# Designing a minibinder for a CPCC domain, one edit at a time

The target is a cysteine-rich CPCC domain-containing protein from Methylorubrum.

Target sequence: MDTDSSRADHSCPCCRCLTLDERGRFEIGPVCFWEDDGQDDRDADIVRGGPNRGLSLTEARRNYATCGAADPIDLPHVRPPTASER

Starting binder, 67 residues: SLKERILALVAREIERNGLRDLLDARRAGRRIVERELPKDASPAEVGDVGADLRPFVIDVLERMAAQ

Structure prediction before any mutation:
Amino acid sequence: MDTDSSRADHSCPCCRCLTLDERGRFEIGPVCFWEDDGQDDRDADIVRGGPNRGLSLTEARRNYATCGAADPIDLPHVRPPTASER
Amino acid sequence: SLKERILALVAREIERNGLRDLLDARRAGRRIVERELPKDASPAEVGDVGADLRPFVIDVLERMAAQ
């Protein structure tokens, strides 16, 4: 086991919280529920149609800022970040 | 198909471990997808299985809750 951290040390590109163990591995963060397909600023406007369906990263970021989840359908399941995730 | 077999394994894992929390179940499913897909699978292939995984997991949890 990697003992550097008991928490993720990579930022989710949607919520910017430290919720990912690794970028681009389709990890699902508990704060915003974005599934990290590797998108970032360079390709944020692209809708890839995979696990995030019709959402671009740009739209997911807007949703997070306005309602607290990458996709509003996930609002019942998300949670605020912890101090260590900020 | 490979996708159908992977999703069946996901359902079995969720049911066997009694997972009820959506995030826990989705993460279990993602781990199985990663393990069962070929190591050289492209991001597009991984994304394609992932697109079906989310609604599939929700359906499994709904079926378990109805029992």

Every structure and every outcome below was computed by a structure prediction model, and none has been tested in the laboratory.

## E34Y

The first variant replaced the binder's E34, on helix 2, with tyrosine. In the starting design, which served as the first baseline, E34 formed a salt bridge with the target's R25.

E34Y, when placed in the baseline, was predicted to shift binding unfavorably, and by a large margin. The model found no reliable placement for the variant. Tyrosine carries no negative charge to pair with the target's arginine, which probably contributed. The baseline stayed as it was.

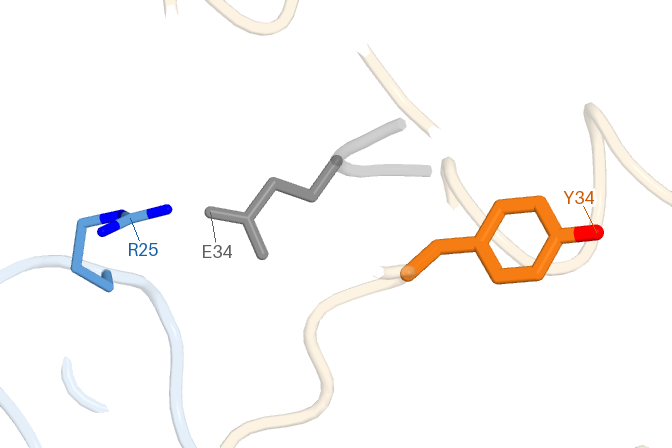
E34Y on binder helix 2, laid onto the earlier design's pose, with the old side chain in gray, the new one in orange and the target's R25 in blue. Only one of the repeated predictions is pictured each time, with dashes for its possible hydrogen bonds; the text follows the consensus of the predictions, so the two can differ.

## E45F

Next, E45 on the binder's helix 3 became phenylalanine. The glutamate had no lasting contact with the target.

Following E45F, predicted binding was plainly reduced, and again the model could not place the variant with confidence. With no contact lost, the interface does not explain the result. One possibility is that a large, greasy ring was poorly tolerated at a position that had been charged. The edit was not kept.

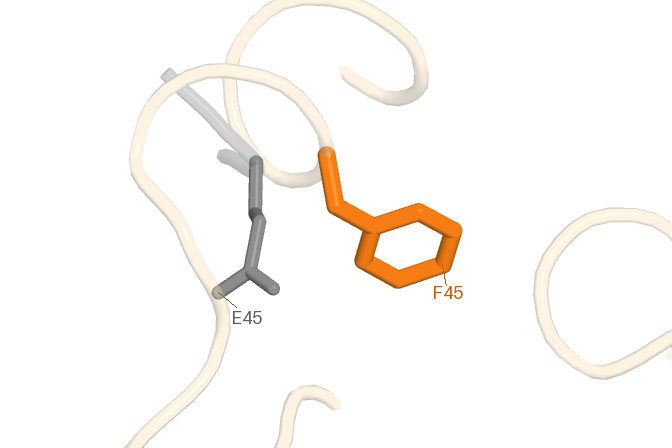
E45F on binder helix 3, laid onto the earlier design's pose, with no target residue close enough to be drawn.

## L23M

L23 sits on helix 2 of the binder, where it rested against the target's I28, P30 and F33, a greasy patch. This edit swapped it for methionine, also nonpolar but unbranched and more flexible.

Predicted binding deteriorated sharply versus the baseline, and no dependable pose emerged. Since methionine is also hydrophobic, greasiness alone was apparently not enough here; the shape of the side chain may matter too. L23 remained.

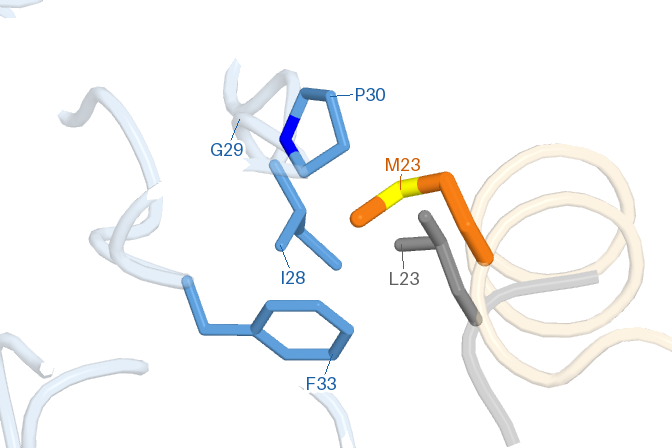
L23M on binder helix 2, beside the target's I28, G29, P30 and F33.

## E4A

E4 lies on helix 1 of the binder and made no lasting contact with the target. Alanine removed its charge and most of its side chain.

E4A in the binder was expected to leave affinity for the target about where it was. The new alanine made no steady contact either, which fits a position that plays no direct part in the interface. The baseline was left unchanged.

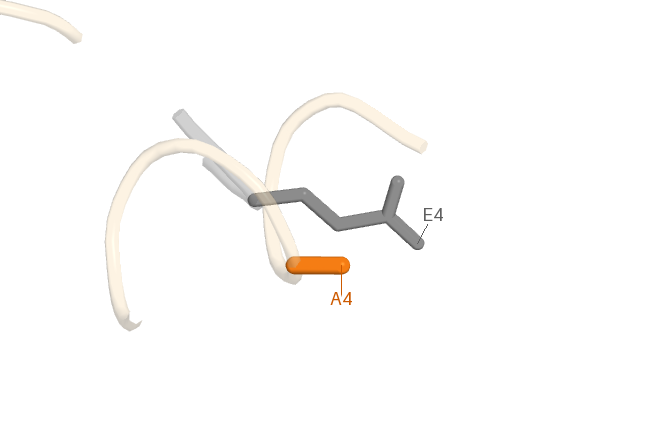
E4A on binder helix 1, with no target residue close enough to be drawn.

## A51N

A51, on the binder's helix 3, packed against the target's G50. The edit put asparagine there, which is larger and polar.

When A51N was applied, contact with the target was predicted to weaken, a plain loss, and the model gave no trustworthy pose. A small, nonpolar residue had faced a glycine, so the added bulk, the added polarity or both may have been unwelcome. The alanine was retained.

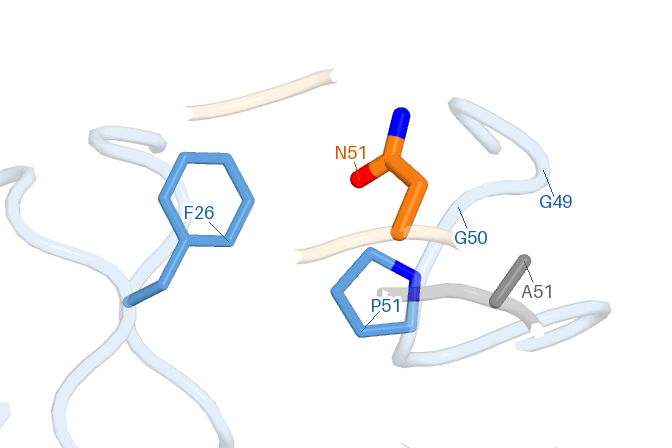
A51N on binder helix 3, near the target's F26, G49, G50 and P51.

## G47V

G47, also on helix 3 of the binder, came only lightly into contact with the target's F26, G50 and P51. Valine gave the position a branched, nonpolar side chain.

The G47V change was predicted to be roughly neutral for binding. The valine did pack against the target's G50, but this brought no clear benefit. Perhaps the contact was too small to matter, or was offset by a cost the contacts do not show. The glycine stayed.

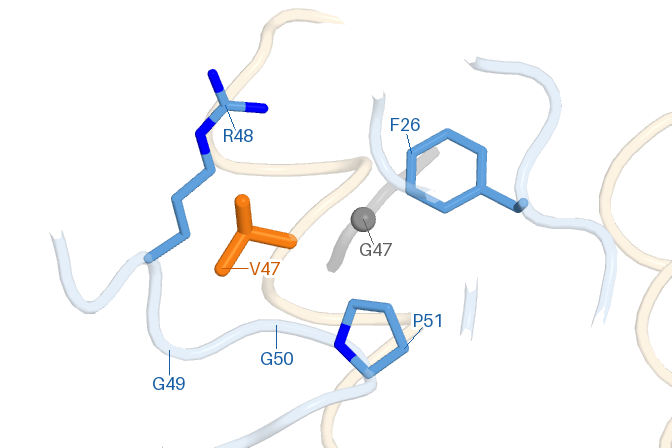
G47V on binder helix 3, near the target's F26, R48, G49, G50 and P51.

## R30Y/R54H

This variant changed two binder arginines together. R30, on helix 2, hydrogen-bonded to the backbone of the target's R25 and lay against its F26 and E27. R54, on helix 3, formed a salt bridge with the target's D74 while packing against R53, a target residue of like charge.

R30Y/R54H, when placed in the baseline, was predicted to shift binding unfavorably, and strongly so. Neither new side chain could be placed with confidence. Losing two long, positively charged side chains from an interface with acidic target residues is a plausible cause, but the pair cannot show which edit did the harm. Both arginines were kept.

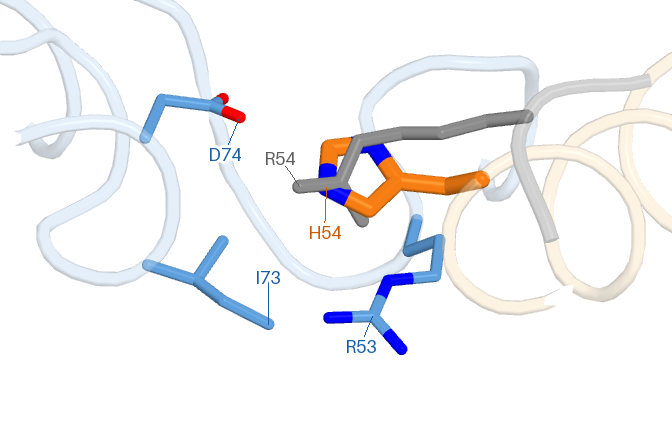
The R54H half of R30Y/R54H, on binder helix 3, near the target's R53, I73 and D74.

## L23I

The binder's L23, still resting on the target's I28, P30 and F33, was exchanged for isoleucine, which has the same atoms in a different branching pattern.

Following L23I, predicted binding was plainly reduced, and the pose was again unreliable. As the two residues match in size and greasiness, the likely difference is shape. Leucine held its place.

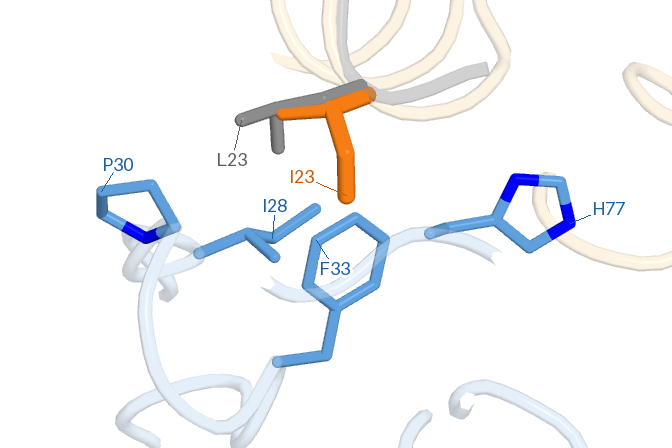
L23I on binder helix 2, laid onto the earlier design's pose, near the target's I28, P30, F33 and H77.

## E34L

At E34, the binder's partner for the target's R25, the next edit brought in leucine, a nonpolar side chain without tyrosine's ring.

Predicted binding deteriorated by a wide margin versus the baseline, with no dependable pose. Leucine and tyrosine differ in shape but share the lack of a negative charge, which strengthens the inference that the charge matters opposite R25. The glutamate stayed.

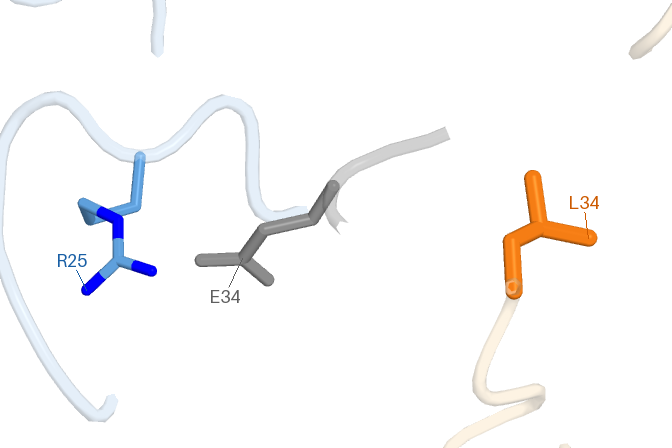
E34L on binder helix 2, laid onto the earlier design's pose, near the target's R25.

## L23V

Valine was then tried at the binder's L23. It is nonpolar like leucine, but shorter, so it has less to offer the target's I28, P30 and F33.

L23V in the binder was expected to lower affinity for the target greatly, and the model could not settle on a pose. Lost reach may explain this one, though methionine and isoleucine had fared poorly without being smaller. Leucine was retained once more.

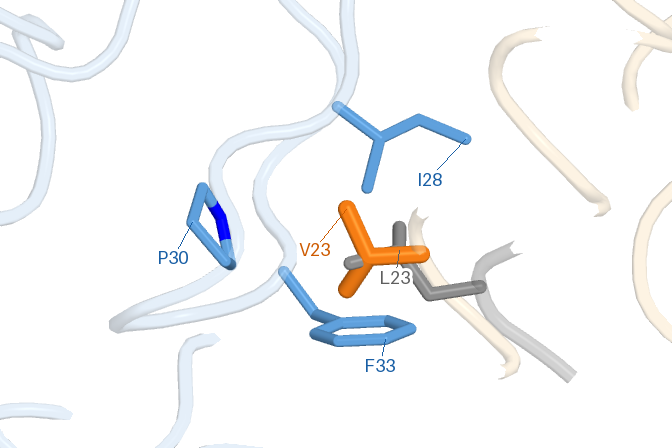
L23V on binder helix 2, near the target's I28, P30 and F33.

## R26H/E45F

Two binder positions changed at once. R26, on helix 2, packed on the target's I28 and formed a salt bridge with its E35. E45, on helix 3, still had no steady contact; its phenylalanine edit now returned alongside histidine at position 26.

When R26H/E45F was applied, contact with the target was predicted to strengthen greatly, and the variant became the new baseline. H26 kept its packing on I28 but gave up the salt bridge, while F45 touched nothing steadily. The whole pose shifted: the binder's R54 now packed on I28, paired with E35 and hydrogen-bonded to the backbone of P51. Some contacts made by the binder's R27, R30 and V46 disappeared. R54 taking over the pairing with E35 may have helped. E45F alone had been predicted to hurt the starting design, and R26H was never tried alone, so the gain belongs to the pair.

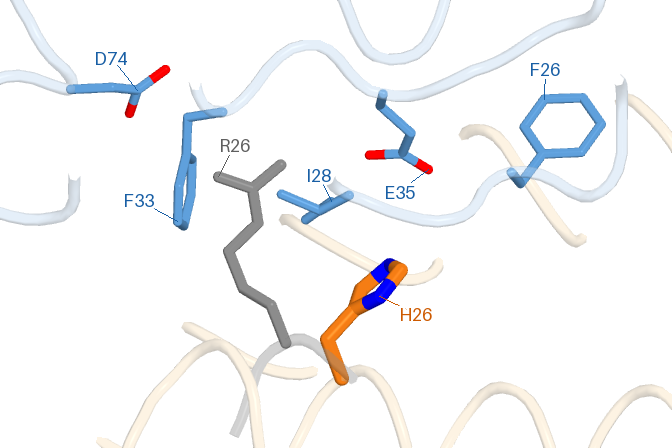
The R26H half of R26H/E45F, on binder helix 2, near the target's F26, I28, F33, E35 and D74.

## G50M

The binder's own G50, on helix 3, lay close to the target's F26 and E35 with little real contact. Methionine gave it a long, flexible, nonpolar side chain.

The G50M change was predicted to help binding by a large margin, and it was carried forward. M50 packed on the target's F26 and P51, and the binder's R30 and V46 packed on F26 again. R54 lost its hydrogen bond to P51's backbone. The likely reason for the gain is the new nonpolar contact around F26.

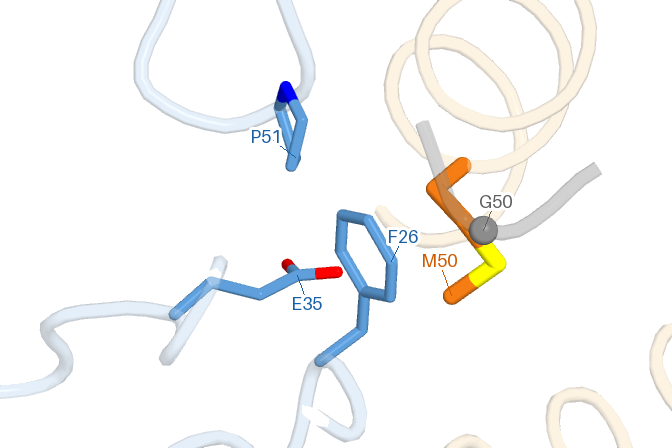
G50M on binder helix 3, near the target's F26, E35 and P51.

## G47L

With M50 in place, the binder's G47 made only slight contact with the target's G50 and P51. Leucine was put there, with a longer side chain than the valine tried earlier.

G47L, when placed in the baseline, was predicted to shift binding favorably, a plain gain, and it became part of the new baseline. L47 packed on the target's F26 as well as G50. Valine had reached only G50, so contact with F26 may be what counts, although the two edits were tested in different baselines.

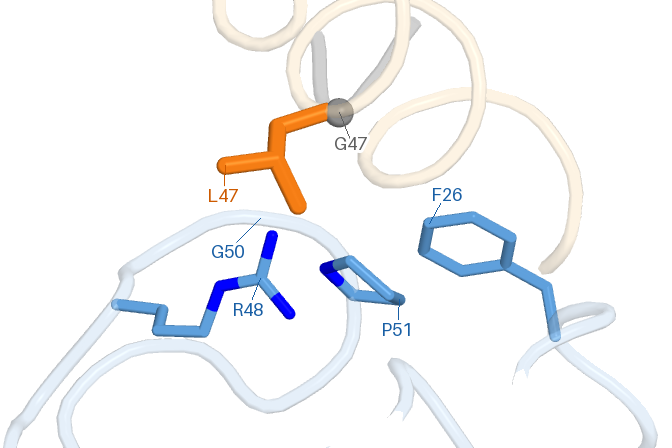
G47L on binder helix 3, near the target's F26, R48, G50 and P51.

## A51V

The binder's A51, still packed on the target's G50, was changed to valine, which is bulkier but remains nonpolar.

Following A51V, predicted binding was plainly reduced. V51 kept the contact with G50, but the neighboring M50 lost its packing on the target's P51. Extra bulk probably disturbed this close-fitting spot. Alanine stayed.

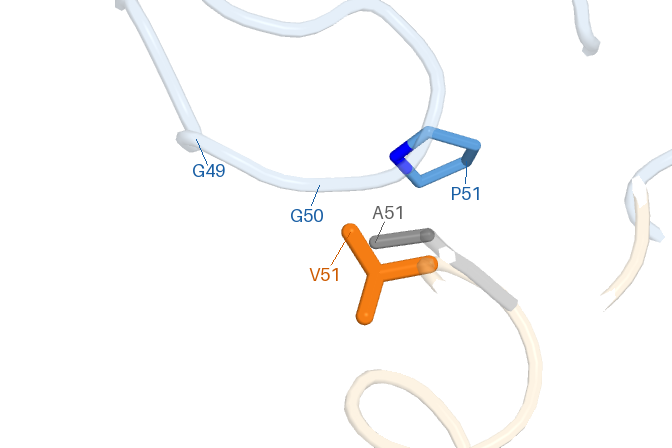
A51V on binder helix 3, near the target's G49, G50 and P51.

## H26V

The binder's H26, which packed on the target's I28, was replaced with valine, a nonpolar residue with no ring.

Predicted binding deteriorated sharply versus the baseline, and the pose was no longer reliable. Being nonpolar beside I28 was evidently not sufficient; histidine's ring or its polarity may be needed. H26 was kept.

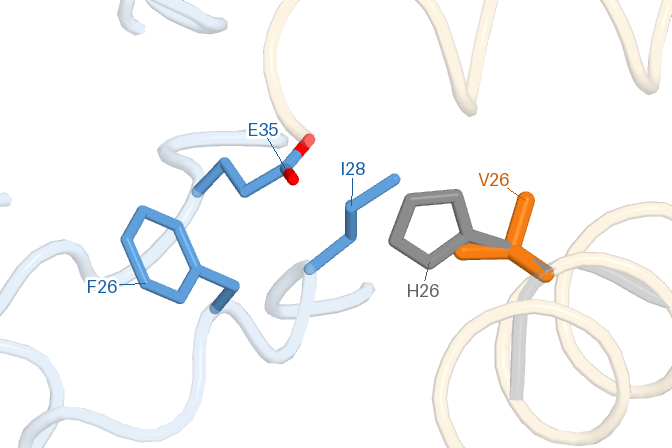
H26V on binder helix 2, laid onto the earlier design's pose, near the target's F26, I28 and E35.

## R54Q

By now the binder's R54 packed on the target's I28 and formed salt bridges with E35 and D74, despite the like charge of R53 nearby. Glutamine kept a polar side chain but dropped the charge.

R54Q in the binder was expected to leave affinity for the target about the same. Q54 packed on I28 and F33 and hydrogen-bonded to E35. These contacts, along with relief from R53's like charge, may have offset the lost salt bridges. The baseline kept its arginine.

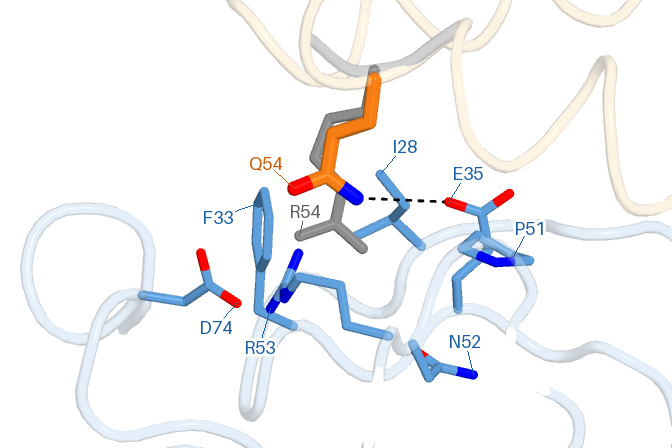
R54Q on binder helix 3, near the target's I28, F33, E35, P51, N52, R53 and D74.

## The best design

The best design carried R26H, E45F, G50M and G47L, and was predicted to bind far better than the starting design.

Final binder: SLKERILALVAREIERNGLRDLLDAHRAGRRIVERELPKDASPAFVLDVMADLRPFVIDVLERMAAQ

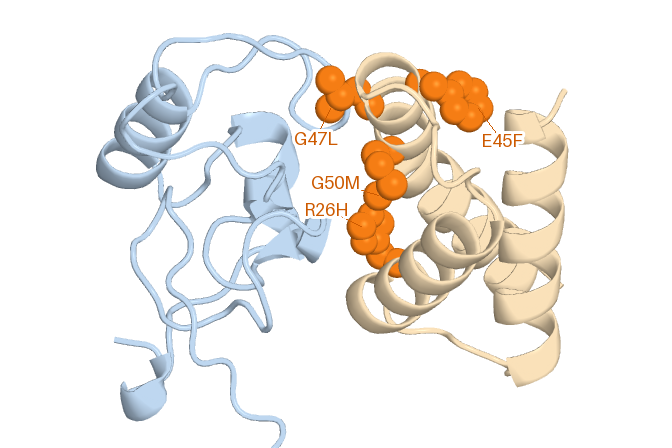
The whole final complex, with the target in pale blue, the binder in pale orange and the side chains that differ from the start as orange spheres.

## What this target wants from a binder

The predictions favor a nonpolar surface on helix 3 that covers the target's F26. Methionine at 50 and leucine at 47 supplied it, beside V46. Position 51 wants something small: both asparagine and valine were predicted to hurt.

On helix 2, leucine at 23 suited the patch formed by the target's I28, P30 and F33, and three other nonpolar residues did not replace it. Position 34 favors a negative charge opposite the target's R25. Histidine at 26 is favored over valine, but its advantage over the original arginine was seen only together with E45F, which is best avoided on its own in the starting design.

Position 54 tolerated either arginine or glutamine in the later baseline, so a polar side chain able to reach E35 seems to suffice. R30 is best left alone, with some doubt, because it was changed only alongside R54. Position 4, away from the interface, appears free to vary, at least to alanine.